The target is a PIN domain-containing protein from Emticicia, and the sequence used may be one domain of it. Many PIN domains cut RNA.

Target sequence: MKTYIVDANVLMSILISGKAVYRNLLKEYVFLSSDFAFIEIDKYQKVILQKAKLDNDSFKHFSYFVFSNVHFLPNYVIDENVKQKAIALVSDVDIKDVAYVALSMQLDITLLTRDQVLHDGLRKKGFRSIQMFDDFLRNA

The binding site mixes several kinds of surface. A greasy part includes target L32, L73, V77 and L107. Acidic residues D79 and D108 offer negative charge, while R123 and R128 form a basic patch, with the acidic D135 also in that part of the site.

The binder is an antibody Fv, a heavy and a light variable domain. Residues are numbered sequentially along each chain shown, not by an antibody scheme.

Starting design: VH: QVQLQQPGAELVKPGASVKLSCKASGYTFTYSFMNWVKQRPGQGLEWIGNVFPLRGITNYNEKFKNKATLTVDTSSSTAYMQLSSLTSDDSAFYYCVRRYPGGKYYWGQGTLVTVSA VL: EIVMTQAAPSVPVTPGESVSISCRSSKSLVDEAGTSSLNWFLQRPGQSPQLLIYRVSNRASGVPDRFSGSGSETAFTLRTSRVEAEDVGVYYCMQRLEEPPTFGSGTKLELK

Predicted complex (target, then binder):
Amino acid sequence: MKTYIVDANVLMSILISGKAVYRNLLKEYVFLSSDFAFIEIDKYQKVILQKAKLDNDSFKHFSYFVFSNVHFLPNYVIDENVKQKAIALVSDVDIKDVAYVALSMQLDITLLTRDQVLHDGLRKKGFRSIQMFDDFLRNA
Amino acid sequence: QVQLQQPGAELVKPGASVKLSCKASGYTFTYSFMNWVKQRPGQGLEWIGNVFPLRGITNYNEKFKNKATLTVDTSSSTAYMQLSSLTSDDSAFYYCVRRYPGGKYYWGQGTLVTVSA
Amino acid sequence: EIVMTQAAPSVPVTPGESVSISCRSSKSLVDEAGTSSLNWFLQRPGQSPQLLIYRVSNRASGVPDRFSGSGSETAFTLRTSRVEAEDVGVYYCMQRLEEPPTFGSGTKLELK
């Protein structure tokens, strides 16, 4: 699979690390996300800047590159019945993840996450379109 | 209900280009990937690429990256594939294909492209 | 890319017989979750392909229960019991583990 969905936590991890390997990954793969990720990243903007490994000028350039190479999709591309199935899956784990899980269901595209509890919990419930980001990186 | 309409045949000359159409109905065109598949007689099926119409996001099989160009016209709910620099190897059936959750695949009837002098 | 091999180009059959169609992949199709991304399609004469089986063993909607799939890692089998005239056509396996998704060369089921 060359197309993946990433959640806000994966995106924030990329931004904080600033590693050159991510420039290659963002050009080699097609990454989608929910436009809800903008709300989450904005909420943690100060934390991201505090933890960022790049200096301010390099971080601005890298952030522009990241946001220019990820496709953010609006919530309305997801059918209402799919949204309800996603809510049922994630309601006892973390409701913030519903946007990404629903998008993964709708498009039949694997969600990359750093949340081991979400990953394991959803797989136990039969949702298989989810993979740990670290596992993806080892095989990329 | 869900229908993907393709013209039945195209006859073209070597070296020319052809633009194949796939008109979608019965679902919201812009919210699904449209896939394209090549089938040469006796040589099976090959995935060419796909497009997400809402954003114009494309993915190509590397084998077809310099052969096929995938576009959409959202106002007419139509996906297009342009094949360039045609040779006899391009003579084939070409299908548009939509996937939907629950193991559902919707195929067009296919367009037979014949490249002949 | 992953090469999918269907060794038999055709299988002659008498109606009412059981048949098996084999498919091999050049690489394990097991993903990180321990599931294999292997689908089966049937293309009847003059028709577009239709999905029969997804993820090795799951029948698509409307597919008769005489169709079943099995296998793991690199070796996969489609079985159909009590073959009917409508089962005539070309059967393709397909992997969706990696892009590009790739198809086997096809196995034609023919009436004797």

In the starting model, heavy F33, F52, L54 and I57 covered much of the greasy surface. Heavy R99 and light R96 both formed salt bridges with target D108, and heavy Y100 hydrogen-bonded to target D79. Light E32 and T35 lay toward the target's basic patch and D135.

All structures and outcomes here were computed from models of the interface; nothing was measured in the laboratory. Each trial was compared with the working design, the best found up to that point.

## Trial 1: heavy Y31N and light E32F

Binding of the target by this binder after heavy Y31N and light E32F was predicted to have deteriorated badly, so the starting design remained the working design. Heavy Y31 had rested against target Y76 and V77. Light E32 had touched Q131 and D135 and hydrogen-bonded to N139, though its negative charge sat close to that of D135. Neither new side chain could be placed reliably. The bulk of phenylalanine may have suited the light-chain position poorly, but the two replacements were not separated.

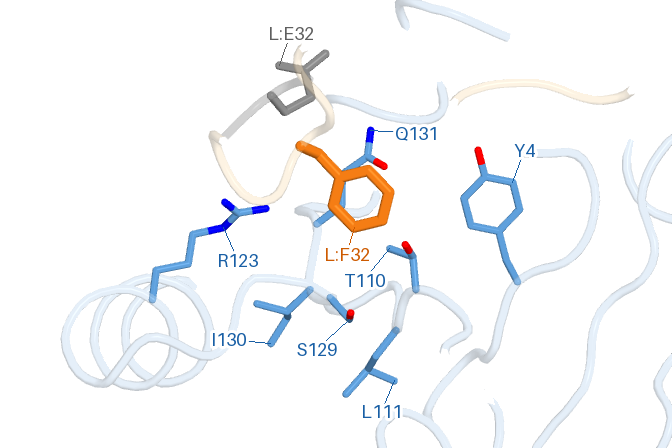
Light E32F near target R123, I130 and Q131, with the old side chain in gray, the new one in orange and the target's residues in blue. Here and below, any dashes link polar atoms that lie close in one sampled model; the discussion ignores those that don't recur across predictions.

## Trial 2: heavy F52K and light A33V

Binding was predicted to deteriorate greatly versus the working design, which stayed unchanged. Heavy F52 had been in contact with target L73 and L107, while light A33 had only grazed R123. The model gave no dependable position for either replacement. A charged lysine probably sat badly against two leucines, although this pair alone could not show which replacement mattered.

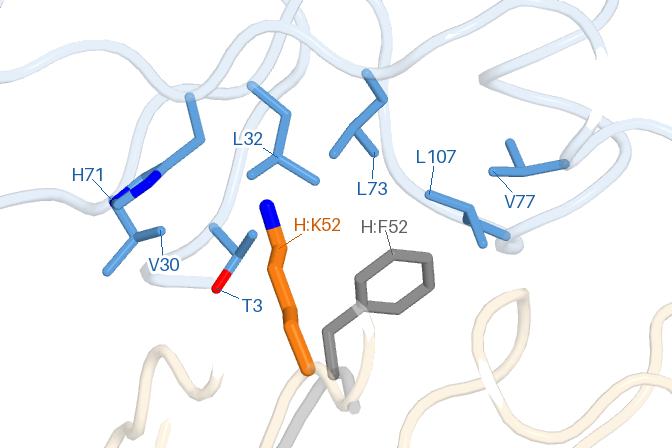
Heavy F52K laid onto the earlier pose, near target L32, H71, L73 and L107.

## Trial 3: light E32Y

Within the binder, the light E32Y replacement was predicted to decrease affinity for the target by a wide margin, and it was not kept. Light E32 still had its contacts with target Q131 and D135 and its hydrogen bond to N139. For tyrosine, no trustworthy set of contacts emerged. Its large ring may have been too bulky here, as phenylalanine's may have been in trial 1.

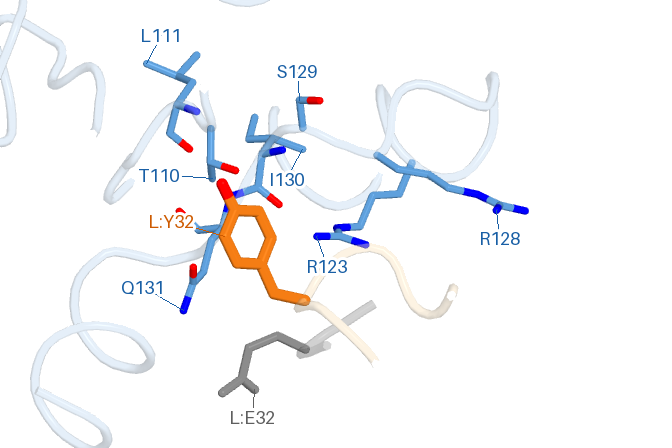
Light E32Y laid onto the earlier pose, near target R123, R128 and Q131.

## Trial 4: heavy Y31F

With heavy Y31F, the complex was predicted to form far less readily, so the working design stood. This replacement removed only a hydroxyl group from a side chain that lay against target Y76 and V77. The position of the new phenylalanine was uncertain. The known contacts do not explain so large a loss, since no hydrogen bond from Y31 had been seen.

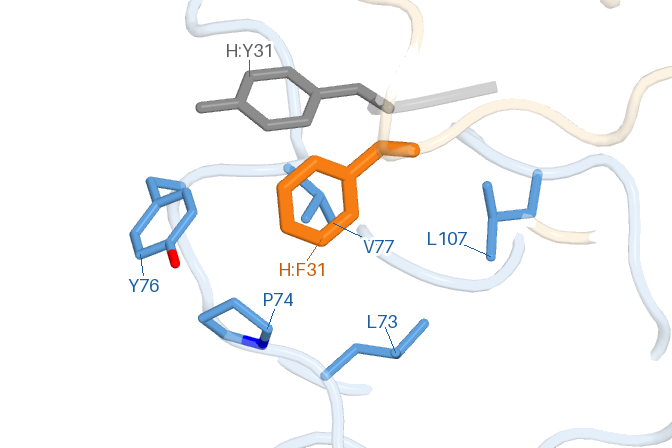
Heavy Y31F laid onto the earlier pose, near target L73, Y76 and V77.

## Trial 5: heavy I57N

For heavy I57N, predicted binding to the target was much lower, and the replacement was dropped. Heavy I57, in the second heavy-chain loop, had packed against target H71. Asparagine was not modelled there with any certainty. The likely reason is that a polar side chain gave up the greasy contact that isoleucine had supplied.

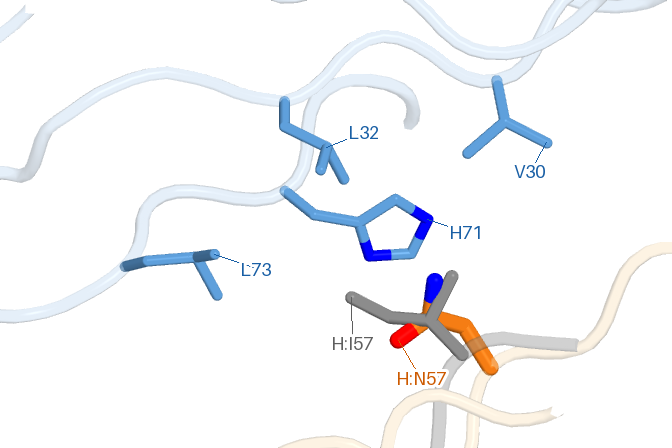
Heavy I57N laid onto the earlier pose, near target V30, L32, H71 and L73.

## Trial 6: heavy F52H

Judged against the working design, heavy F52H was predicted to confer severely diminished binding, and the phenylalanine was retained. It had been in contact with target L73 and L107. Histidine also has a ring, but its contacts could not be settled. Being more polar, it was probably a poorer match for the leucines.

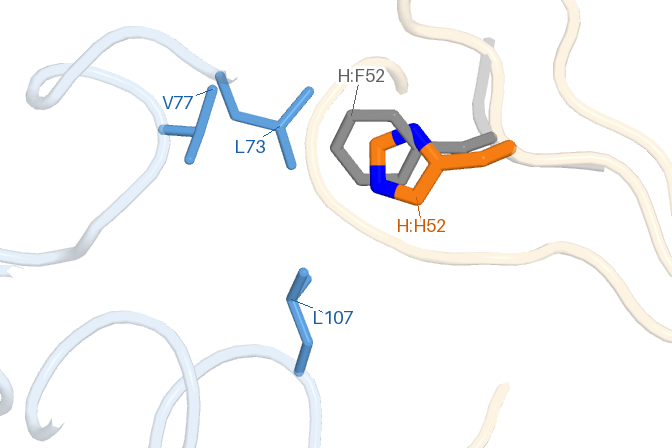
Heavy F52H laid onto the earlier pose, near target L73, V77 and L107.

## Trial 7: heavy F52K

Binding of the target by this binder after heavy F52K alone was predicted to have deteriorated sharply, leaving the working design in place. This was the heavy-chain half of trial 2, now without light A33V. Lysine again replaced the ring beside target L73 and L107, and again its placement was unreliable. The replacement was therefore predicted to be harmful by itself, plausibly because it put a charge against a greasy surface.

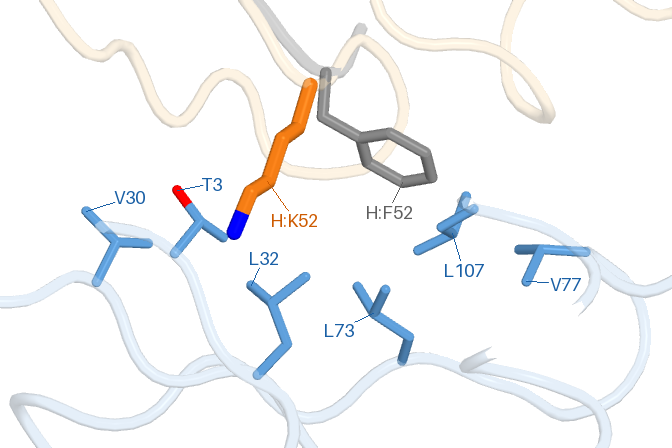
Heavy F52K alone, laid onto the earlier pose, near target L32, L73 and L107.

## Trial 8: heavy Y100W

Binding was predicted to be far weaker than in the working design, which did not change. Heavy Y100, in the third heavy-chain loop, had hydrogen-bonded to target D79. No firm contacts could be assigned to tryptophan. It is larger than tyrosine and lacks the hydroxyl group, whose loss may have cost the bond to D79.

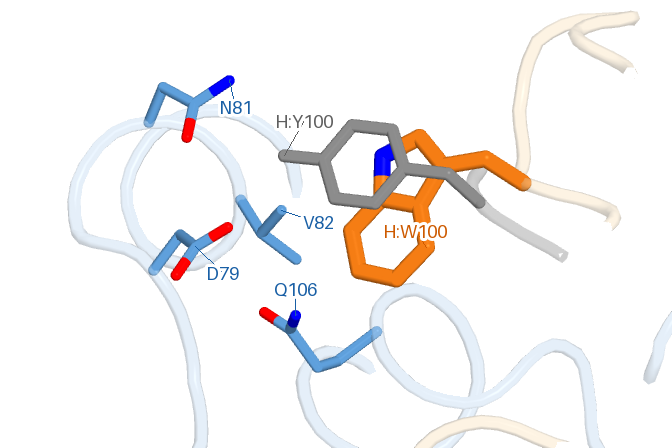
Heavy Y100W near target D79, N81, V82 and Q106.

## Trial 9: light R96N

Within the binder, the light R96N replacement was predicted to decrease affinity for the target strongly, so arginine was kept. Light R96 had formed a salt bridge with target D108. Asparagine carries no charge and could not make that salt bridge, which probably accounts for at least part of the loss. Its own contacts were not modelled dependably.

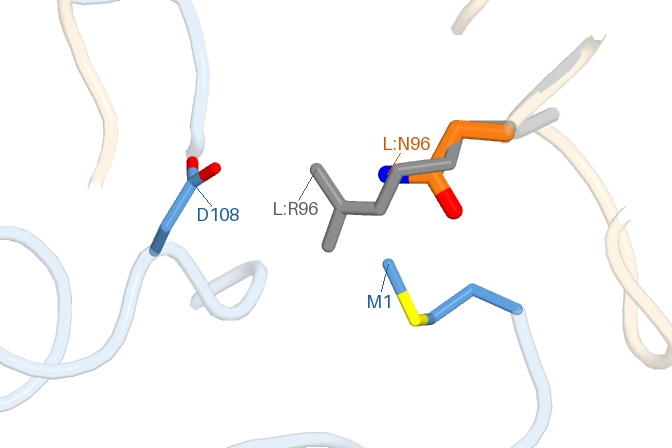
Light R96N laid onto the earlier pose, near target M1 and D108.

## Trial 10: light R55P and light E98S

With light R55P and light E98S together, the complex was predicted to form much less readily, and neither was carried forward. Light R55 had shown no steady contact with the target, and light E98 had only brushed against M1. Both new residues lacked a convincing placement. These sparse contacts do not explain the large loss, nor does the trial show which replacement caused it.

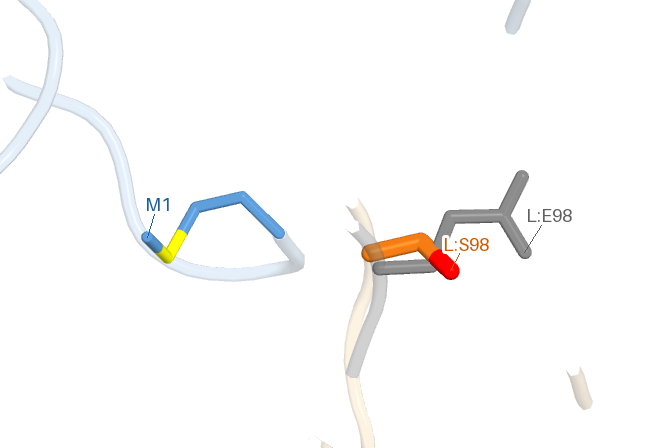
Light E98S laid onto the earlier pose, near target M1.

## Trial 11: heavy Y100F

For heavy Y100F, predicted binding to the target was far lower, and the working design was left alone. Phenylalanine keeps tyrosine's ring but not its hydroxyl group, so it could not preserve the side chain's hydrogen bond to target D79. That loss is the likeliest reason, and it would fit the tryptophan result too. The new residue's position remained unclear.

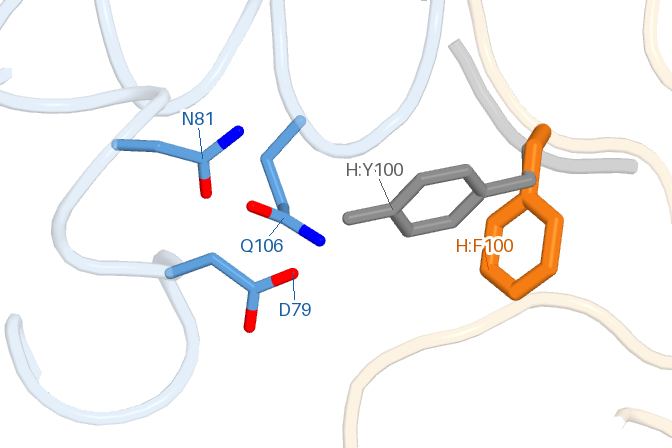
Heavy Y100F laid onto the earlier pose, near target D79, N81 and Q106.

## Trial 12: heavy Y31H

Judged against the working design, heavy Y31H was predicted to confer improved binding to the target, and it became part of the working design. Histidine rested against the same target residues as tyrosine had, Y76 and V77. Elsewhere, light E32 lost its hydrogen bond to N139. The listed contacts therefore do not show where the gain came from.

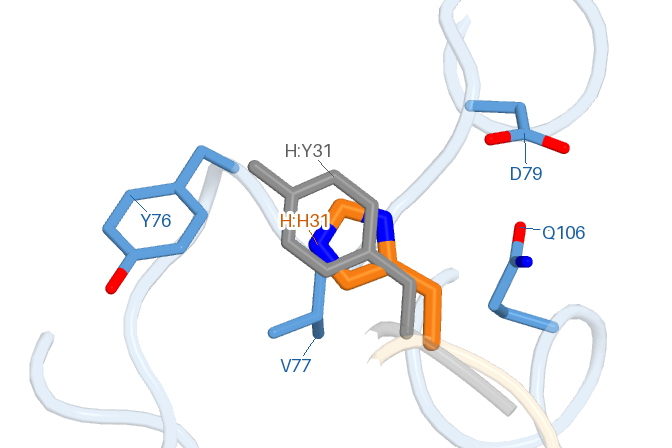
Heavy Y31H near target Y76, V77, D79 and Q106.

## Trial 13: light E32Y

Binding of the target by this binder after light E32Y, now tried alongside heavy H31, was predicted to have deteriorated greatly. The working design kept its glutamate. In this context, light E32 formed a salt bridge with target R123, made a backbone hydrogen bond to the same residue and touched Q131, still close to the like charge of D135. Tyrosine once more had no credible placement, and its bulk remains a plausible cause.

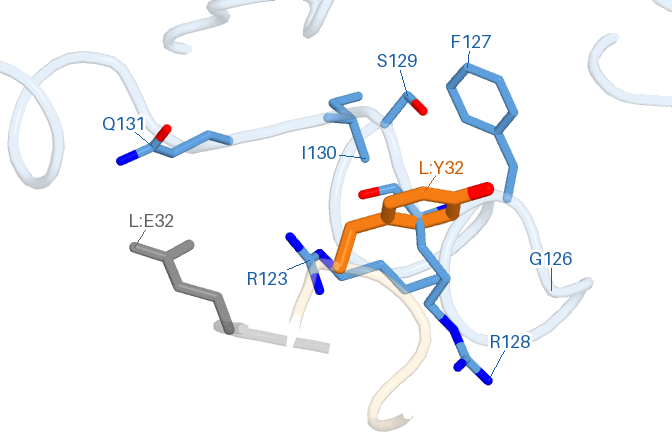
Light E32Y laid onto the earlier pose, near target R123, R128 and Q131.

## Trial 14: heavy P101H

Binding was predicted to improve over the working design, so heavy P101H was carried forward. Heavy P101 had packed on target Q106; H101 packed on M105 instead. Heavy H31 also gained two hydrogen bonds, one from its side chain to the backbone of V77 and one from its own backbone to Q106. Light A33 lost its contact with R128. The added hydrogen bonds may have contributed to the gain.

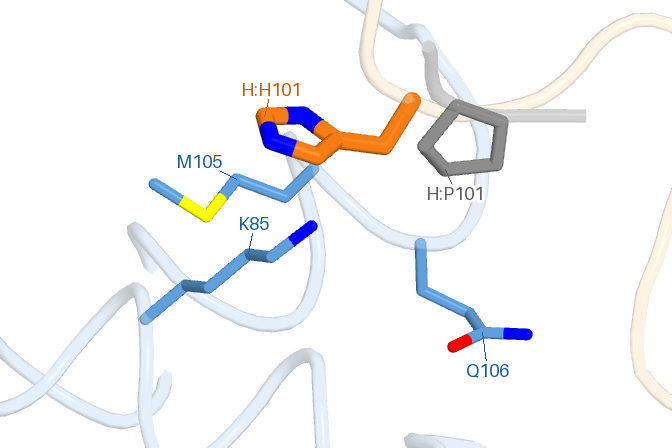
Heavy P101H near target K85, M105 and Q106.

## Trial 15: light E32S and light T35D

Within the binder, light E32S and light T35D together were predicted to increase affinity for the target, and both entered the working design. Before the change, light E32 had formed a salt bridge with target R123, hydrogen bonds to H119 and the backbone of M132, and contacts with Q131 and D135. Light T35 had barely reached R128. Afterward, S32 hydrogen-bonded to Q131 and touched D135, while D35 formed salt bridges with R123 and R128. Heavy H101 also gained contact with V82 and a backbone-to-backbone hydrogen bond with M105. One plausible reason is charge: the acid now faced two arginines, and none remained at position 32 beside D135. The separate effects are unknown.

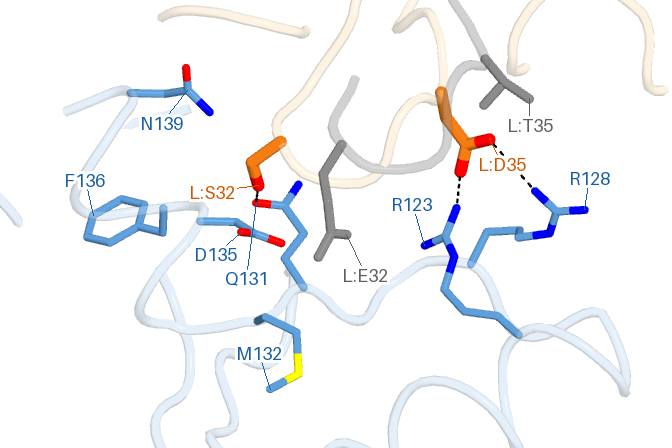
Light E32S and T35D near target R123, R128, Q131 and D135.

## Trial 16: light E98I

With light E98I, the complex was predicted to form about as readily, so the working design was not changed. Glutamate and isoleucine alike had only marginal contact with target M1. That slight involvement probably explains why swapping an acid for a greasy side chain mattered so little.

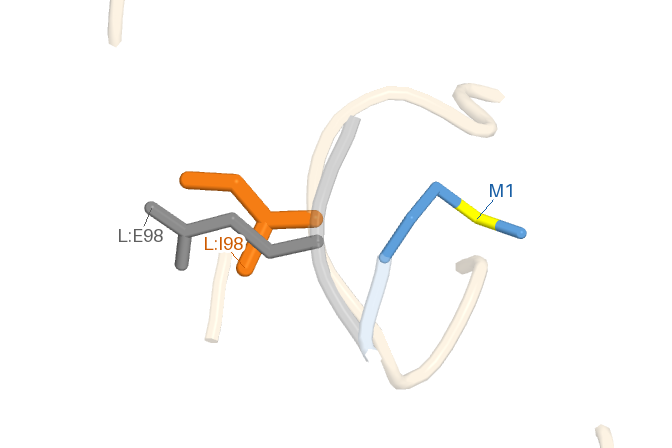
Light E98I near target M1.

## The final design

The overall best was the design reached in trial 15, carrying heavy Y31H, heavy P101H, light E32S and light T35D. It was predicted to bind far better than the starting design, with a confidently modelled interface.

Final design: VH: QVQLQQPGAELVKPGASVKLSCKASGYTFTHSFMNWVKQRPGQGLEWIGNVFPLRGITNYNEKFKNKATLTVDTSSSTAYMQLSSLTSDDSAFYYCVRRYHGGKYYWGQGTLVTVSA VL: EIVMTQAAPSVPVTPGESVSISCRSSKSLVDSAGDSSLNWFLQRPGQSPQLLIYRVSNRASGVPDRFSGSGSETAFTLRTSRVEAEDVGVYYCMQRLEEPPTFGSGTKLELK

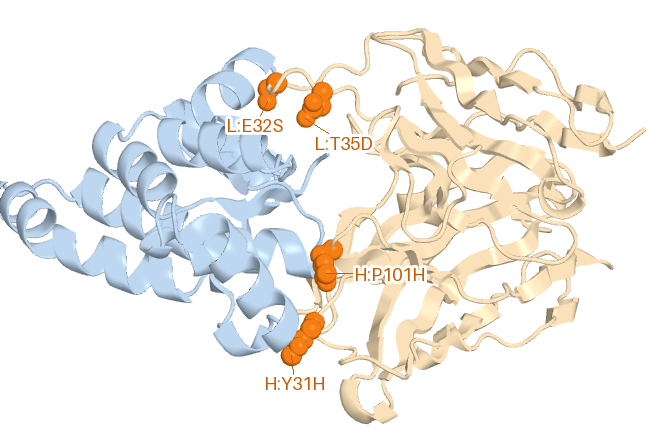
The whole final complex, with the target in pale blue, the binder in pale orange and the side chains that differ from the start as orange spheres.

## What this target wants from a binder

The predictions favor a greasy heavy-chain surface against the target's own greasy patch. Position 52 needs phenylalanine beside L73 and L107, since lysine and histidine both fared far worse. Position 57 favors isoleucine over asparagine next to H71.

Heavy position 100 calls for tyrosine, whose hydroxyl group suits D79; neither phenylalanine nor tryptophan was an adequate substitute. Light position 96 favors arginine, which can pair with D108. Heavy R99 also pairs with D108, but it was never varied.

At heavy position 31, histidine was favored over tyrosine, and phenylalanine did badly. Asparagine also failed, though only alongside another replacement. Histidine was likewise favored over proline at heavy position 101.

Near the basic patch, the predictions favor serine at light position 32 with aspartate at 35, where the acid can meet R123 and R128. Because these two arrived together, their individual worth is unsettled. Large aromatic side chains at light position 32 are best avoided: tyrosine failed twice alone, and phenylalanine failed in a pair.

Light position 98 appears tolerant, at least of isoleucine. Proline at light position 55 deserves caution, but it was tested only together with a change at 98, so its own effect remains open.